The target was a NUDIX hydrolase from Butyricicoccus.

Target sequence: MSPELIKRLTEHQPSLIGLEQCRQAAVLIPLLETPDGVQIVLEQRSPKLKHQPRDICLPGGAIEAGETPRQAAVREACEELLLRPEQIQVFGLMDVLHTNTLMLYPYAAKLTDYDMTYSTAEVERVFCVPLSFFQTQKPEQYRITLPVHPPEDFPLSRIVGGKQYQWRERREDIVFYQYQDWTIWGITAKILQAFARITR

Starting nanobody, numbered sequentially: QVQLVESGGGLVQAGGSLRLSCAASGYTDSIKRMGWYRQAPGKERELVAGINFHINIIYYADSVKGRFTISRDNAKNTVYLQMNSLKPEDTAVYYCAAKLLDRFSGPYWGQGTQVTVSS

Modelled complex:
Amino acid sequence: MSPELIKRLTEHQPSLIGLEQCRQAAVLIPLLETPDGVQIVLEQRSPKLKHQPRDICLPGGAIEAGETPRQAAVREACEELLLRPEQIQVFGLMDVLHTNTLMLYPYAAKLTDYDMTYSTAEVERVFCVPLSFFQTQKPEQYRITLPVHPPEDFPLSRIVGGKQYQWRERREDIVFYQYQDWTIWGITAKILQAFARITR
Amino acid sequence: QVQLVESGGGLVQAGGSLRLSCAASGYTDSIKRMGWYRQAPGKERELVAGINFHINIIYYADSVKGRFTISRDNAKNTVYLQMNSLKPEDTAVYYCAAKLLDRFSGPYWGQGTQVTVSS
Repeated sequence: MSPELIKRLTEHQPSLIGLEQCRQAAVLIPLLETPDGVQIVLEQRSPKLKHQPRDICLPGGAIEAGETPRQAAVREACEELLLRPEQIQVFGLMDVLHTNTLMLYPYAAKLTDYDMTYSTAEVERVFCVPLSFFQTQKPEQYRITLPVHPPEDFPLSRIVGGKQYQWRERREDIVFYQYQDWTIWGITAKILQAFARITR
Repeated sequence: QVQLVESGGGLVQAGGSLRLSCAASGYTDSIKRMGWYRQAPGKERELVAGINFHINIIYYADSVKGRFTISRDNAKNTVYLQMNSLKPEDTAVYYCAAKLLDRFSGPYWGQGTQVTVSS
């Protein structure tokens, strides 16, 4: 065994397999201090958008080349909520959400002098939900099953069992919060659920 | 579907100027931002300049502030990068990129145009 191989094995810093193939995104969890307690600012996506029109989400988007995740979260919040960077005081990175295709970095931040502004190009409206709602309300959870559909050219003949191979069942838990007439679900709900746990 | 075509690259002496163009076609009404990135051999692709189409925000890398100017021709969906006071360190392939309003779409990249600055 070469000294060079031994050095590589000994000095390797572990990472996550598949991480390089994930989309990298960041969101801001925008917090407002009010006399009635801490509020979280959420946005409804514009009905003009191609994907998930009118869904409830946090400000955010893809991390661009040369940006840190923190910089991306702040930039997207400034663009979507029409904020100046000095109106955003970042507390830090919250728990990172990971899926097969996505690494999403949520940053908690305090907004100052925010007047519920938003970019009509991307956002239909903004609204607030009390942090205490997420801290006390138990969300609904649903488990969905994800079937495996190999492509036509998948080499089934090269695996034991061939066409009768028994794929492991893949499941995903989907979280729902209902706040007044707002349904907050999916990735946004998972982030807010994890965030609320941190804040208890 | 957005297609981006860069032009304007070439060889220039240090201290000189070049103007890059990027023409967007296809689903252009959905564009949020356009920008220029560059990649020198053996280095990671880095942002050079960006311009938002819906709010008046322009971004510059610190290394190019005061020397490069990004602008937009609204009528032609074309973005320009005026590069002045060029240095050998600016040598790279310059790529145009478009980010769409829908965060689940794109980004879209052009083919790149070579800029070479000789000393």

All structures and outcomes here were predicted by computer, and none was measured in an experiment.

## Round 1: position 57

The first mutation was I to R at position 57, in the binder's CDR2 loop, where isoleucine had no lasting contact with the target. It was predicted to strengthen binding greatly, and this design became the reference, the one to build on and beat.

R57 hydrogen-bonded to the backbone of target C78 and L83, while binder Y59 lost its bond to target E79. Arginine's reach and multiple hydrogen-bond donors probably made the trade worthwhile.

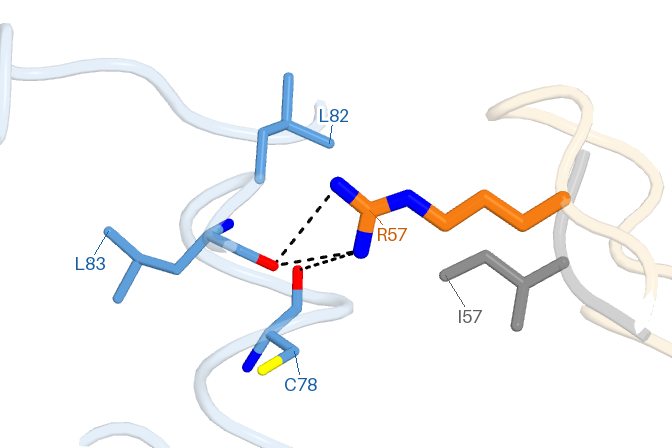
I to R at position 57, with the old side chain gray, the new one orange, and target C78, L82 and L83 blue. Dashes in these pictures mark polar contacts in a single prediction; only those that persist from model to model count as bonds in the text.

## Round 2: position 102

Next came D to Y at position 102, in CDR3. The aspartate formed a salt bridge with target R45, touched L49 and H51, and hydrogen-bonded to K50 and H51. In this variant, modelled binding was weaker than in the reference.

Tyrosine only rested against target K50. Losing the charge pair and hydrogen bonds likely outweighed the contacts that neighbouring binder residues gained.

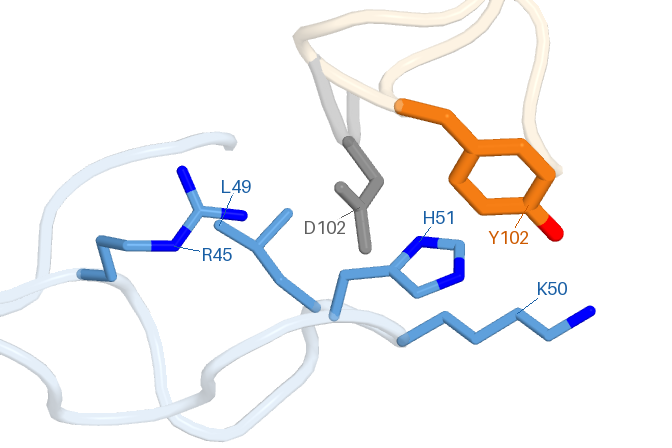
D to Y at position 102, beside target R45, L49, K50 and H51.

## Round 3: position 54

H to V at position 54 replaced a CDR2 histidine that lay against target A121. The reference remained the better predicted binder.

Valine just grazed target S119, and binder I55 lost contact with target L82. Despite new contacts elsewhere with target E79, the shorter side chain seemed a poorer fit.

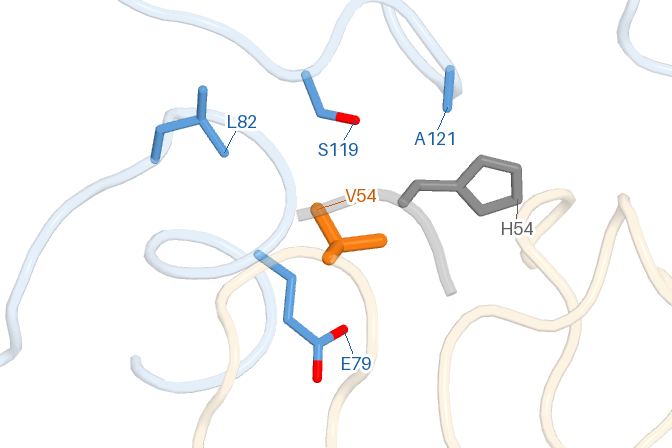
H to V at position 54, with target E79, L82, S119 and A121.

## Round 4: position 57

R to K at position 57 swapped the arginine bonded to target C78 and L83 for another positive residue. Honestly, the mutant looked like a step backward in the prediction.

Lysine lost both backbone bonds and only brushed target P85. This suggested that arginine's forked guanidinium group mattered more than charge alone.

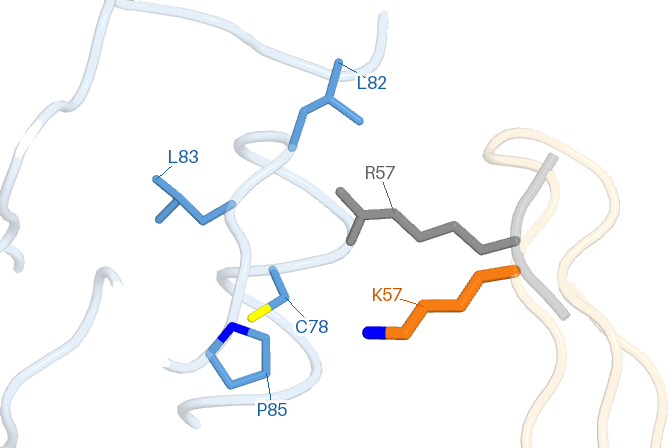
R to K at position 57, near target C78, L82, L83 and P85.

## Round 5: positions 55, 102 and 105

This round combined I to K at position 55, D to Q at position 102, and S to T at position 105. On the target, the isoleucine touched E79 and L82, the aspartate held R45 and L49 through H51, and the serine skimmed H51. Together, the mutations were predicted to weaken binding sharply.

The binder could not be placed reliably, so neither a particular contact nor a single mutation could be blamed.

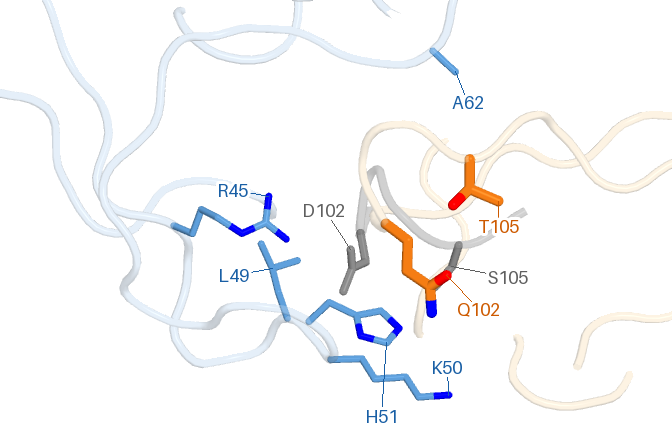
D to Q at position 102 and S to T at position 105, with target R45, L49, K50, H51 and A62.

## Round 6: position 103

R to K at position 103 changed a well-connected CDR3 residue. It formed salt bridges with target E43 and E80, bonded to the L58 and G60 backbone, and lay against G60 and G61. The variant's computed binding was weaker than the reference's.

Lysine kept both salt bridges but lost the G60 bond and G61 contact. Other contacts shifted too, but arginine's broader tip may have suited this stretch of backbone better.

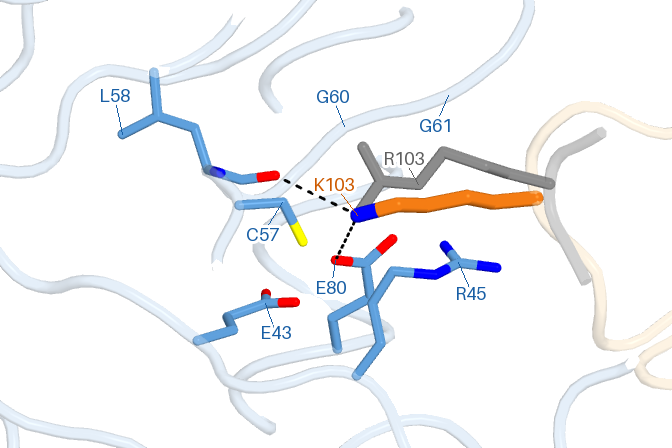
R to K at position 103, among target E43, L58, G60, G61 and E80.

## Round 7: positions 102, 105 and 107

D to Y at position 102 returned, alongside S to V at position 105 and P to L at position 107. The aspartate held target R45 and L49 through H51, the serine grazed H51, and the proline had no consistent partner. The combination outperformed the reference in predicted binding and replaced it.

Binder Y102 lay against target K50 and H51, V105 brushed target R23 and A62, and L107 reached target E64. Binder L101 traded target A121 for L49, while binder R103 gained target C57 and A62 but lost E43 and G61. Since tyrosine alone had fared worse, one or both companion mutations probably compensated, perhaps by reseating the loop.

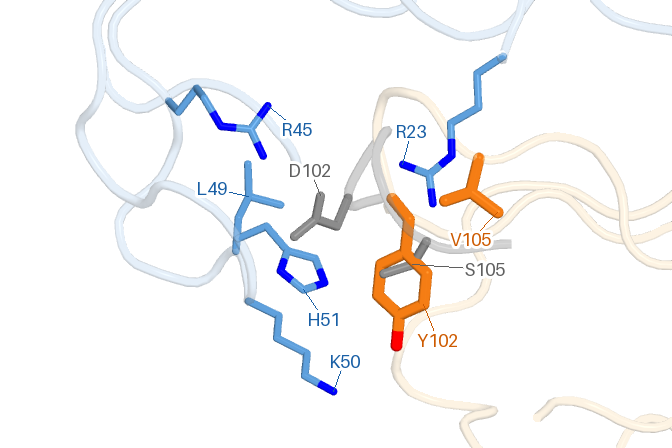
D to Y at position 102 and S to V at position 105, with target R23, R45, L49, K50 and H51.

## Round 8: position 55

I to L at position 55 altered the CDR2 side chain touching target E79 and L82. Frankly, the modelled mutant looked like a setback.

Leucine kept both contacts, but binder R57 lost its two backbone bonds. Isoleucine's branching may have helped position that nearby arginine.

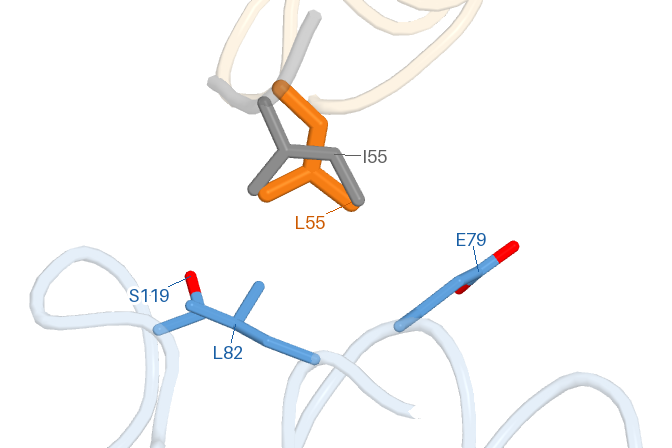
I to L at position 55, beside target E79, L82 and S119.

## Round 9: position 33

In CDR1, R to K at position 33 replaced an arginine that formed salt bridges with target E64 and E79, close to the positive R75. The mutation greatly weakened predicted binding.

Lysine kept the same partners, so the contacts did not explain the loss.

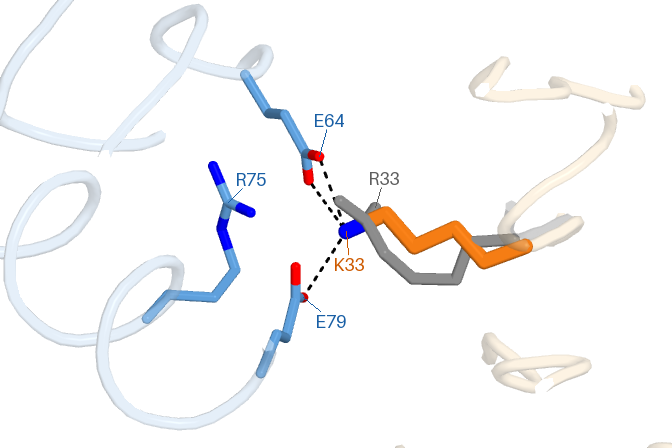
R to K at position 33, with target E64, R75 and E79.

## Round 10: position 54

H to W at position 54 enlarged the ring resting on target A121. This variant was expected to bind less tightly than the reference.

Tryptophan still touched A121, but binder L101 came away from target L49. With valine also disfavored, histidine's size or polarity may have suited this spot.

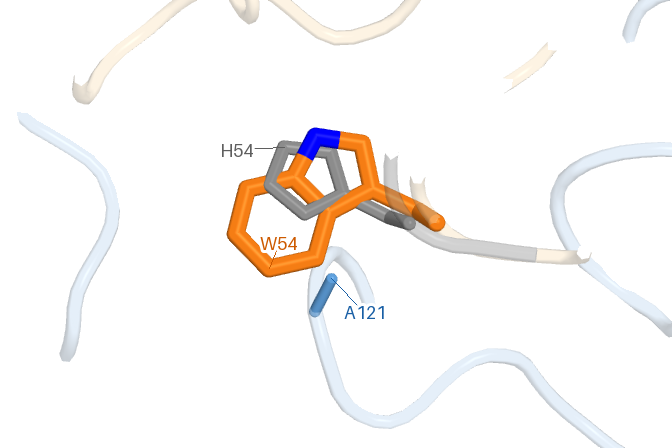
H to W at position 54, next to target A121.

## Round 11: positions 57, 101 and 102

The mutations were R to K at position 57, L to K at position 101, and Y to S at position 102. The old residues contacted target C78 and L83, L49 and E122, and K50 and H51, respectively. The reference was by far the better predicted binder.

Binder K57 had no stable partner, K101 kept only target L49, and S102 scarcely reached target H51. Lysine at 57 had already hurt alone, and the lost CDR3 packing plausibly added to the damage.

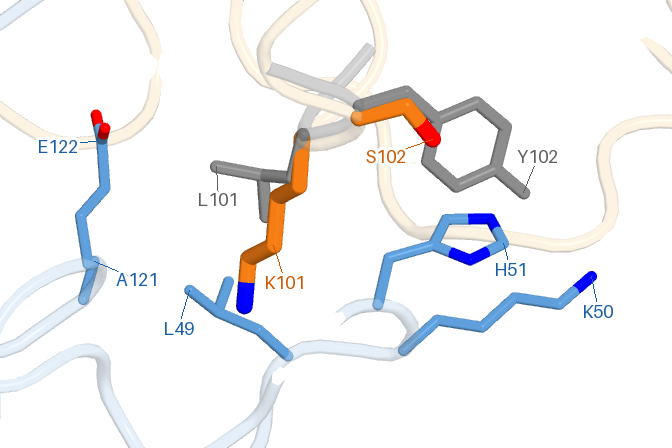
L to K at position 101 and Y to S at position 102, with target L49, K50, H51, A121 and E122.

## Round 12: positions 55, 101 and 107

I to S at position 55 came with L to F at position 101 and L to H at position 107. The outgoing residues touched target E79 and L82, L49 and E122, and E64, respectively. Honestly, the prediction looked like a big step backward.

Binder F101 and H107 kept those partners, but S55 lost contact and R57 again lost its backbone bonds. The echo of round 8 pointed toward position 55, though its share was not isolated.

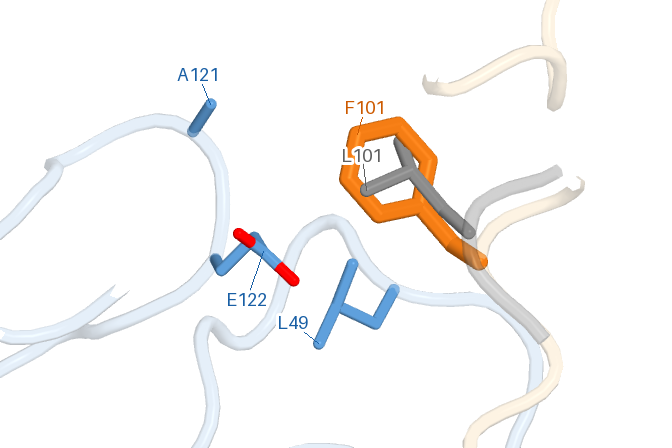
L to F at position 101, beside target L49, A121 and E122.

## Round 13: position 30

S to D at position 30 put a negative charge on a CDR1 site with no regular target contact. The mutation strengthened predicted binding, giving a new reference.

Aspartate settled against target K50 and formed a salt bridge with it. That pairing likely explained the gain, even though binder R103 lost some packing against target G60.

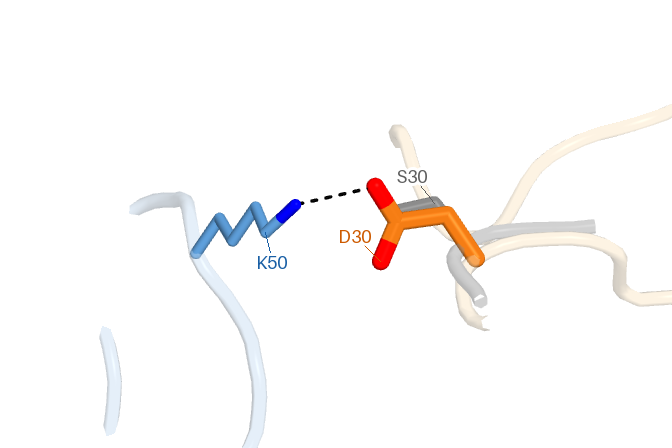
S to D at position 30, next to target K50.

## Round 14: positions 32, 103 and 107

This round joined K to R at position 32, R to F at position 103, and L to S at position 107. The lysine paired with target E76, E79 and E122, the arginine contacted C57, L58, G60 and A62, and the leucine touched E64. Computed binding was far weaker than in the reference.

No trustworthy arrangement of the complex emerged. Phenylalanine's side chain cannot donate arginine's hydrogen bonds, but any of the three mutations could have contributed.

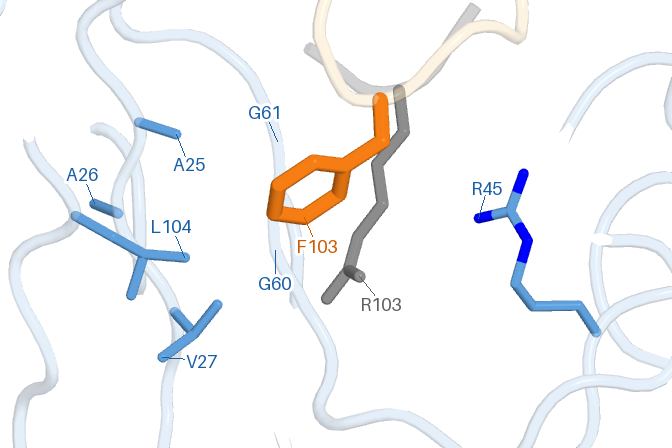
R to F at position 103, among target A25, V27, R45, G60, G61 and L104.

## Round 15: positions 29, 57 and 106

D to S at position 29 accompanied R to I at position 57 and G to P at position 106. The aspartate had no firm contact, the arginine bonded to target C78 and L83, and the glycine skimmed A62. The reference stayed well ahead in predicted binding.

Binder S29 and I57 found no steady partners, and P106 still only grazed target A62. Undoing round 1 was a likely cause, although proline might also have strained CDR3.

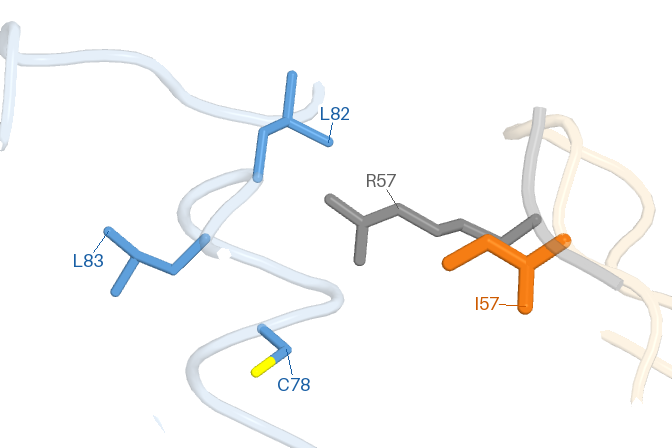
R to I at position 57, near target C78, L82 and L83.

## What the target wanted

The best design came from round 13, with predicted binding far stronger than at the start and a confidently modelled interface. It carried S to D at position 30, I to R at 57, D to Y at 102, S to V at 105, and P to L at 107.

Final sequence: QVQLVESGGGLVQAGGSLRLSCAASGYTDDIKRMGWYRQAPGKERELVAGINFHINRIYYADSVKGRFTISRDNAKNTVYLQMNSLKPEDTAVYYCAAKLLYRFVGLYWGQGTQVTVSS

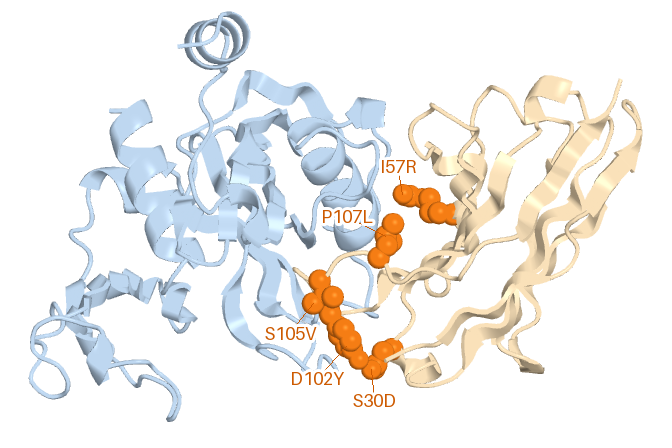
The final complex, with the target pale blue, the binder pale orange, and side chains changed from the start as orange spheres.

The predictions favored complementary charges in CDR1: binder K32 and R33 facing the target's glutamates, and D30 facing target K50. They favored arginine at binder positions 57 and 103, where it bonded to target backbone, along with histidine at 54 and isoleucine at 55.

In CDR3, they favored Y102, V105 and L107 as a set. The binder's hydrophobic L101 and F104 added packing, though L101 was never changed alone and F104 never changed at all.

The swaps to avoid often looked harmless. Lysine for arginine at 33, 57 or 103, and leucine for isoleucine at 55, each lowered predicted binding. So did valine or tryptophan at 54, and tyrosine at 102 without its companions.